Nanobody variants against the stress responsive alpha-beta barrel domain protein Dabb

Target, Dabb from Enterobacterales: MIRHILLITFTAQASAAEIEQVKTAFLQMSENIEGVQAVEWGYNDSPEGKNAGFTHCVMMTFRDEQARQRYLPHPKHDELKAIFRPVLSDIIVLDYPVLSDNSRVQG

Starting nanobody (VHH): QLQLVESGGGLVQAGGSMRLSCAASGSISSNVMGWHRQAPGKQRELVAAIGGGNTYYDDSVKGRFTISRDNTKNTVYLQMNSLKVEDTAVYYCARTVISGKLYTYWGQGTQVTVSS

Structure prediction before any mutation:
């Protein structure tokens, strides 16, 4: 599994309706593209004030490297970018493979 | 039914310029509009998009292509400068919406051929 994490700041001109459309488009990627196993959308509500201006997060999980390679050039990903990119002010993208020796889960 | 009709394509020499137009049969003022292209044997790819007062360009066309729209004429434009042979493709106007599901309405396409 590969985690794909986006930290997002929208333009000042982005309306609530436009941001909701972006959310809906991201959440549909698991239906639209084979190997997208999970998509999560969150508003940054961290109380520490260490957000660096990023207001939203998308966390996506790919089944494997082949799924990530399929996603990036996929026509449905391009349609998502058409909705998303015009209202995007700033973004940080962080990807990592999910490895069992790099995690601890409290049972 | 919103219809999209592209025009302005053709043959142009490398280094040249061309302007594509996309006439819509209805209002586009509240829509995300875009240009996509498909080269022979390749997948269709997003070239540029316009919506919410902001624009997006693929890295391969930044600084060379400009998307714009005239909402009074329901028309979207793609100004293409410093054209390269690798810009040769069928160019499609697109309206991308979410009404339940993410969905794109496509024009018929216009051929752009850049000769060396």
């Amino acid at each position: 599994m590969i985690r794909h994490i986006l930290l997002i700041t929208f333009t000042a001109q982005a309306s609530a309706a436009e941001i909701e459309q972006v959310k809906t488009a991201f959440l549909q990627m698991s239906e639209n593209i084979e190997g997208v196993q999970a998509v999560e959308w969150g508003y940054n509500d961290s109380p520490e004030g260490k957000n660096a201006g990023f207001t939203h997060c998308v966390m996506m999980t790919f089944r494997d490297e082949q799924a990530r390679q399929r996603y990036l050039p996929h026509p449905k990903h391009d349609e998502l970018k058409a909705i998303f990119r015009p209202v995007l002010s700033d973004i940080i993208v962080l990807d990592y493979p999910v490895l069992s020796d790099n995690s601890r889960v409290q049972g | 039914q919103l219809q999209l009709v592209e025009s302005g394509g053709g043959l142009v020499q490398a280094g040249g310029s061309m302007r594509l137009s996309c006439a819509a049969s209805g209002s586009i003022s509240s829509n995300v509009m875009g240009w996509h292209r498909q080269a022979p044997g390749k997948q269709r790819e997003l070239v540029a998009a316009i919506g919410g007062g902001n624009t997006y360009y693929d890295d391969s066309v930044k600084g060379r292509f400009t998307i714009s729209r005239d909402n009074t004429k329901n028309t979207v434009y793609l100004q293409m400068n410093s054209l390269k042979v690798e810009d040769t493709a069928v160019y499609y106007c697109a309206r991308t919406v979410i009404s339940g599901k993410l969905y794109t309405y496509w024009g018929q396409g216009t051929q752009v051929t850049v000769s060396s």

The site lies mainly on two helical stretches of the target. In one, target D78, E79, K81, A82, I83, R85 and P86 offer a mix of charged and nonpolar surface to the binder's three CDR loops and its framework residue L46. In the other, target Q21, T24, A25 and Q28 meet CDR3.

All structures and binding effects described here are inferred by computation, and none is measured. Residues are numbered sequentially along each chain, without an antibody numbering scheme. Each variant is built on and compared with the baseline, the best design so far.

Q: What does T104R do in CDR3?

A: It underperforms the baseline in silico by a wide margin. Binder T104 rests against target E79 and hydrogen bonds to it, whereas the arginine variant cannot be placed reliably. Arginine might seem a natural partner for glutamate, but its length probably does not suit a contact made at such short range.

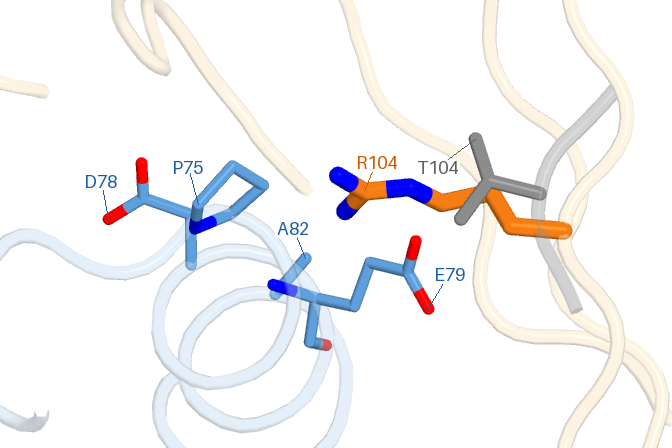
Binder mutation T104R near target P75, D78, E79 and A82, with the old side chain gray, the new one orange and target residues blue. Here and below, any dashes link polar atoms that lie close in one sampled model; the text follows the consensus of the predictions, so the two can differ.

Q: How does A49M fare in CDR2?

A: This variant heavily underperforms in silico. The methyl group of binder A49 lies against target A82, and with methionine no dependable complex is predicted. Two alanines in contact suggest a close approach with little spare room.

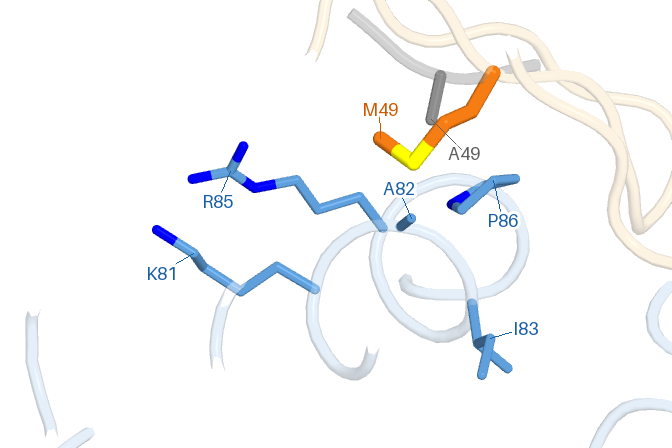
Binder mutation A49M with target K81, A82, I83, R85 and P86.

Q: What follows from N54V in CDR2?

A: In silico, it underperforms severely. Binder N54 hydrogen bonds to target T11 and the backbone of P86, and also leans on P86. The valine variant has no convincing bound arrangement, plausibly because its side chain can make neither hydrogen bond.

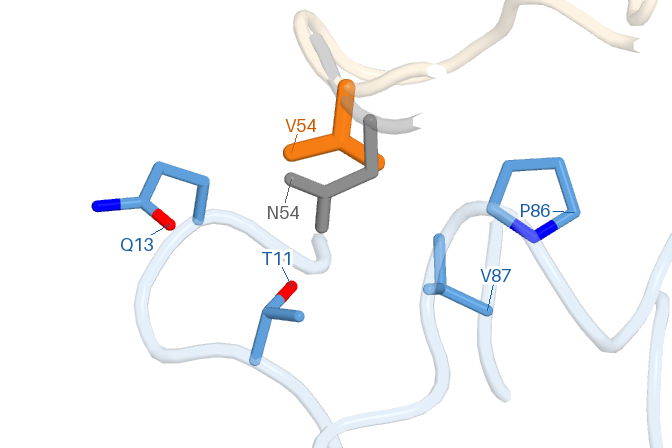
Binder mutation N54V with target T11, Q13, P86 and V87.

Q: What happens with an aromatic ring in CDR2, as in A49Y?

A: The variant greatly underperforms in silico. The small contact between binder A49 and target A82 gives way to a complex too uncertain to interpret. Tyrosine and methionine differ in chemistry, so their shared bulk is the likely problem.

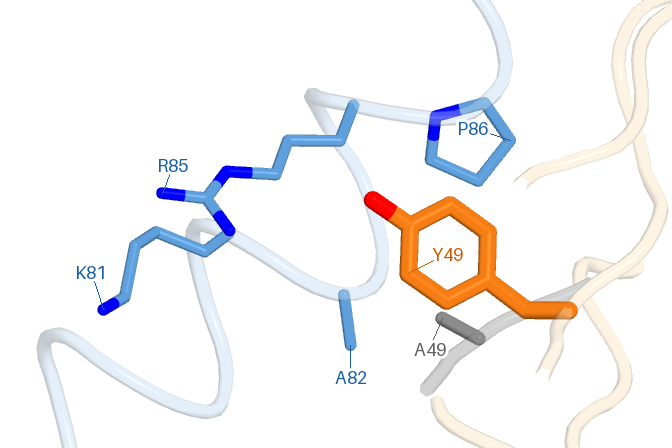
Binder mutation A49Y with target K81, A82, R85 and P86.

Q: How does Y56D in CDR2 compare?

A: It underperforms in silico. Binder Y56 lies against target R85. Aspartate touches R85 and P86 and forms a salt bridge with R85, but the backbone hydrogen bond from binder G100 to target Q28 disappears. The new charge pair apparently does not make up for losing the ring and that bond.

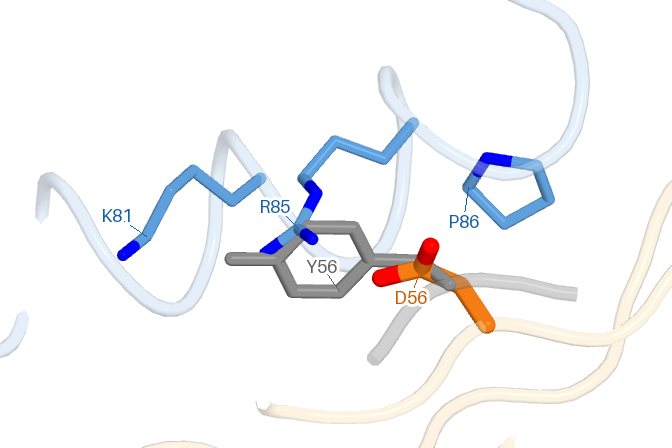
Binder mutation Y56D with target K81, R85 and P86.

Q: What does G51S do in CDR2?

A: It outperforms the baseline in silico. Binder G51 only grazes target P86, while serine sits against it and hydrogen bonds to target E18. A small polar side chain seems well suited to reaching both. G51S is carried into the baseline.

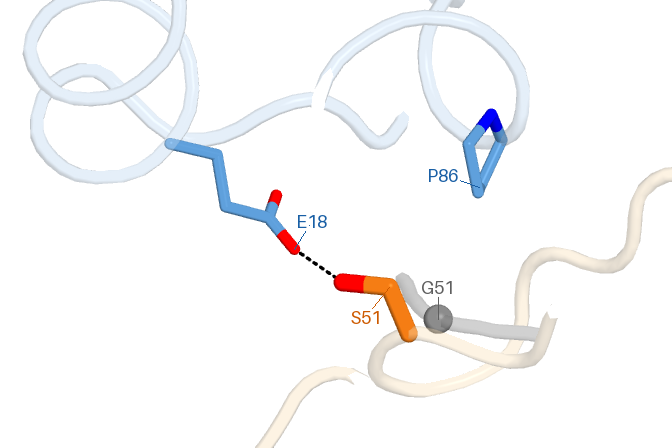
Binder mutation G51S with target E18 and P86.

Q: With S51 in place, how does Y56E fare?

A: By a large margin, it underperforms in silico. Glutamate keeps the tyrosine's contacts with target R85 and P86 but forms no salt bridge. Elsewhere, binder A49, L102 and W106 gain contacts with target A82, A25 and E79, respectively. Binder I98 loses target A25, however, and G100 and L102 lose backbone hydrogen bonds to target Q28 and K76. The cost may come partly from a shift in how CDR3 is seated.

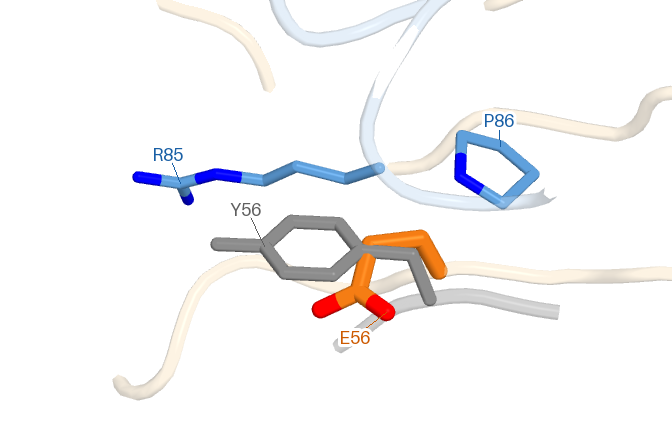
Binder mutation Y56E with target R85 and P86.

Q: What does T104R do on the G51S baseline?

A: It again underperforms sharply in silico. The threonine's hydrogen bond and close contact with target E79 are given up, and no reliable complex emerges. The serine in CDR2 evidently does not compensate.

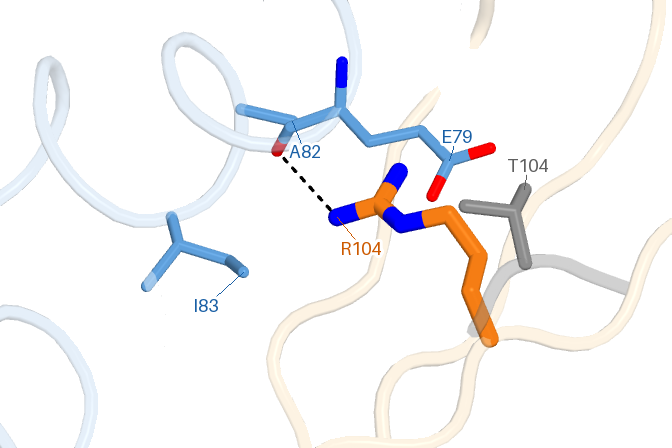
Binder mutation T104R with target E79, A82 and I83.

Q: And A49M on the G51S baseline?

A: This too strongly underperforms in silico. Binder A49 only brushes target A82 and P86 here, yet methionine leaves the binder without a credible placement. A light contact need not mean there is room to grow.

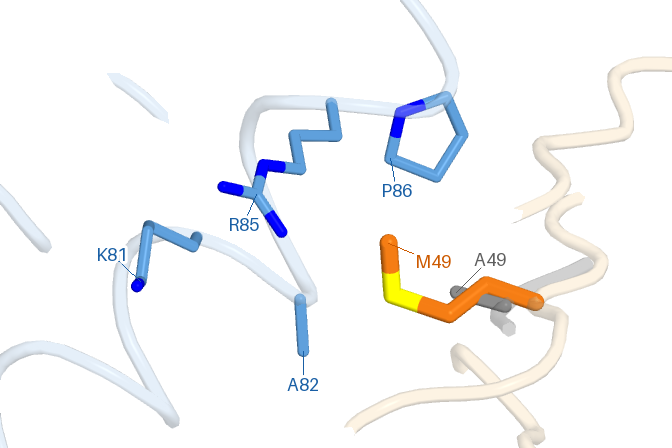
Binder mutation A49M with target K81, A82, R85 and P86.

Q: What follows from T55Q in CDR2?

A: It roughly matches the baseline in silico. Threonine and glutamine both make only glancing contact with target P86, which may be why the exchange matters little. The baseline keeps T55.

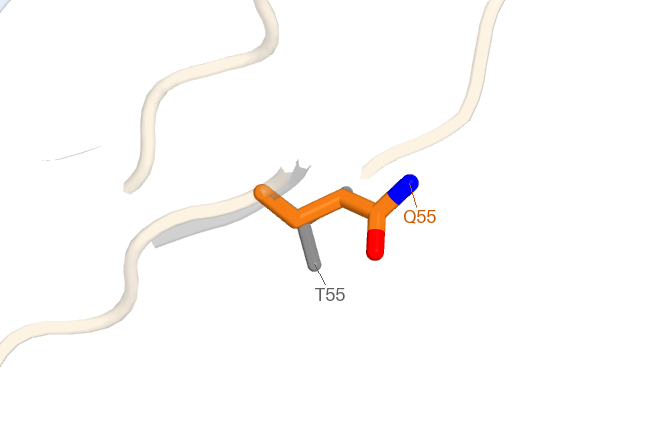
Binder mutation T55Q, with no target residue near enough to draw.

Q: How does a neutral amide fare in CDR2, as in Y56Q?

A: The variant underperforms in silico by a long way. Binder Y56 covers target R85 and P86, and with glutamine the bound arrangement becomes uncertain. Since glutamine is uncharged, loss of the ring looks like the common problem at this position.

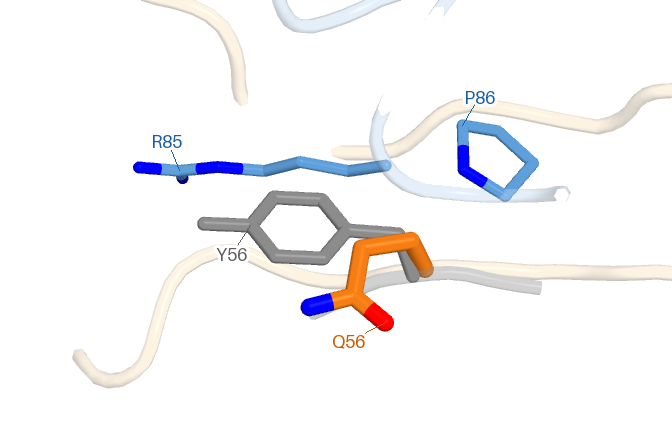
Binder mutation Y56Q with target R85 and P86.

Q: What does Y57S do in CDR2?

A: In silico, it outperforms the baseline. Neither tyrosine nor serine holds a lasting contact with the target. Elsewhere, binder A49 settles against target A82 and P86, and binder T104 gains a backbone hydrogen bond to target E79. The effect may be indirect, as contacts at position 57 do not explain it. The baseline becomes G51S/Y57S.

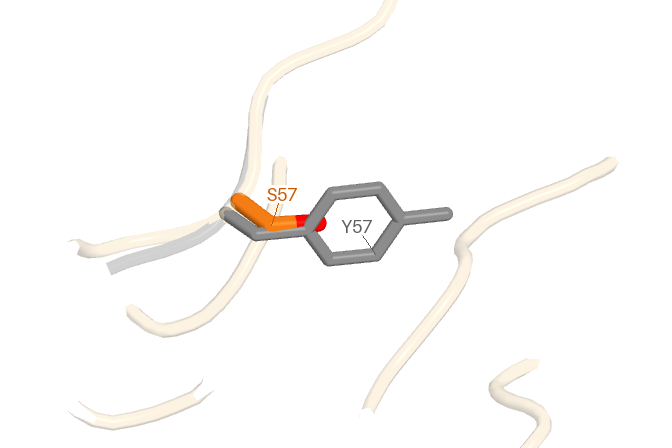
Binder mutation Y57S, with no target residue near enough to draw.

Q: How does S51D in CDR2 compare?

A: It drastically underperforms in silico. Binder S51 hydrogen bonds to target E18 and touches P86, while the aspartate variant yields no trustworthy complex. Repulsion between aspartate and E18 is a likely cause.

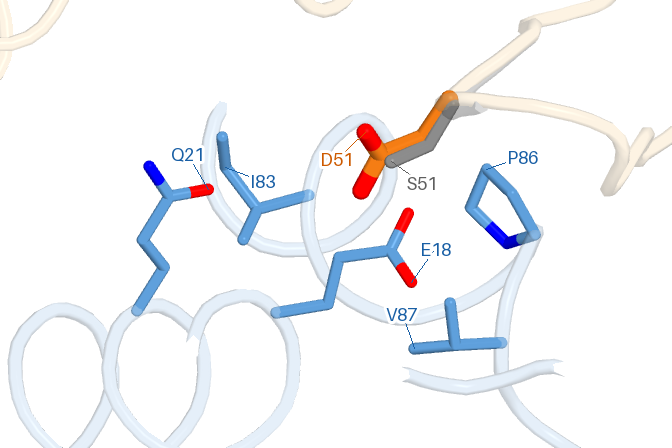
Binder mutation S51D, laid onto the earlier design's pose, with target E18, Q21, I83, P86 and V87.

Q: What does Y56Q do on the G51S/Y57S baseline?

A: Here it underperforms in silico, though less severely than before. Glutamine retains the tyrosine's contact with target R85 but loses P86, and binder D58 gains a salt bridge with R85. Once more, a charge pair seems a poor substitute for the broad aromatic surface.

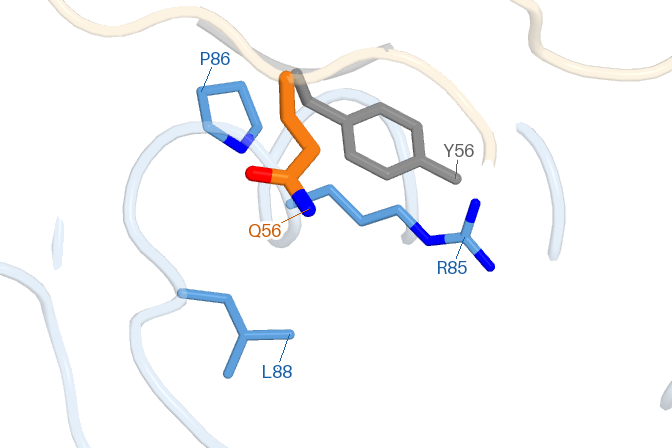
Binder mutation Y56Q with target R85, P86 and L88.

Q: What happens with S51H?

A: The variant is about level with the baseline in silico. Histidine gives up serine's hydrogen bond to target E18, but touches E18, Q21, I83 and P86 and hydrogen bonds to Q21 and the I83 backbone. Binder N54 picks up a hydrogen bond to E18, and binder L102 and W106 gain contacts with target I83 and E79. Meanwhile, binder I98 loses target A25, and T104 loses its backbone bond to E79. These changes appear to cancel, and S51 stays.

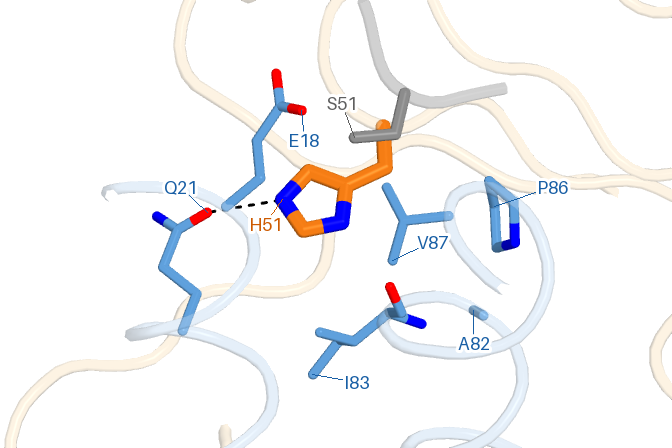
Binder mutation S51H with target E18, Q21, A82, I83, P86 and V87.

Q: How does S51L fare?

A: Leucine underperforms serine in silico. It touches target E18 but cannot hydrogen bond to it, and the P86 contact is gone. Taken together, the variants suggest that binder position 51 favors an uncharged side chain able to form hydrogen bonds.

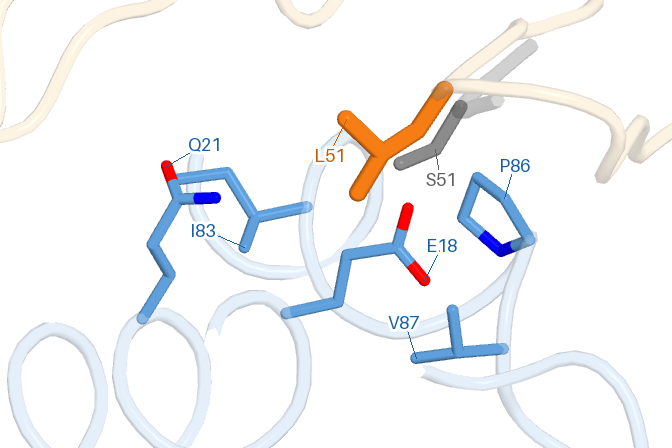
Binder mutation S51L with target E18, Q21, I83, P86 and V87.

Q: What follows from T96Y in CDR3?

A: This variant outperforms the baseline in silico. Binder T96 touches only target I83, whereas tyrosine spans E79, A82 and I83. In the binder framework, H36 gains contact with target D78, and Q43 meets target P75 and hydrogen bonds to the P73 backbone. Binder V32, A49 and I98 lose contacts with target A82, P86 and A25, respectively. Broader coverage of the helix probably outweighs those losses, and T96Y is kept.

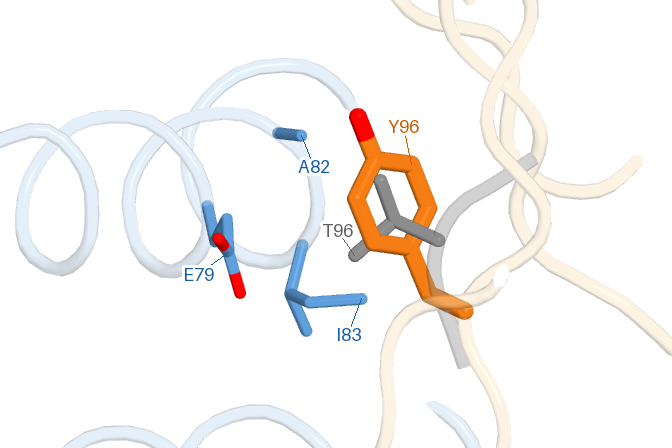
Binder mutation T96Y with target E79, A82 and I83.

The best design overall is G51S/Y57S/T96Y, which far outperforms the starting nanobody in silico and has a confidently predicted interface.

Final sequence: QLQLVESGGGLVQAGGSMRLSCAASGSISSNVMGWHRQAPGKQRELVAAISGGNTYSDDSVKGRFTISRDNTKNTVYLQMNSLKVEDTAVYYCARYVISGKLYTYWGQGTQVTVSS

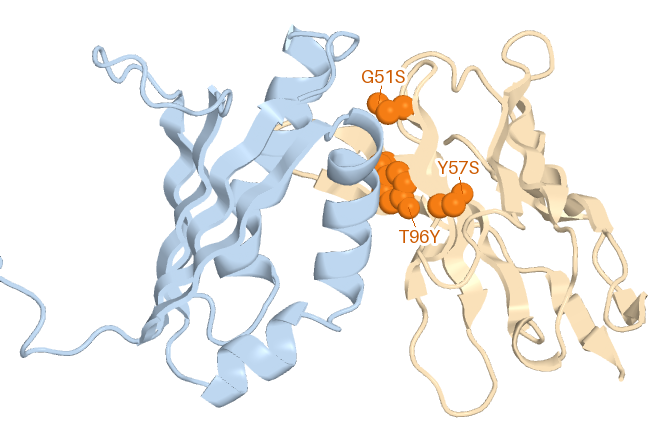
The whole final complex, with the target pale blue, the binder pale orange and the side chains of G51S/Y57S/T96Y as orange spheres.

The predictions favor a binder that covers the target helix from D78 to P86 with aromatic rings and small side chains. Binder Y96 spans target E79, A82 and I83, and binder Y56 covers R85 and P86. Alanine suits binder position 49 against target A82, and threonine suits position 104 beside E79. Position 51 favors a neutral hydrogen bonding residue, either serine or histidine. Asparagine is preferred to valine at 54, and serine to tyrosine at 57, although that position makes no steady target contact.

Around this core, the modelled interface includes binder L46 against target D78, K81 and A82, binder I98 against Q21 and T24, and salt bridges from binder D58 and K101 to target K81 and E31. No variant tests those positions. The predictions argue against bulk at binder position 49, arginine at 104, aspartate or leucine at 51, and trading the ring at 56 for an acid or amide, even with target R85 close by.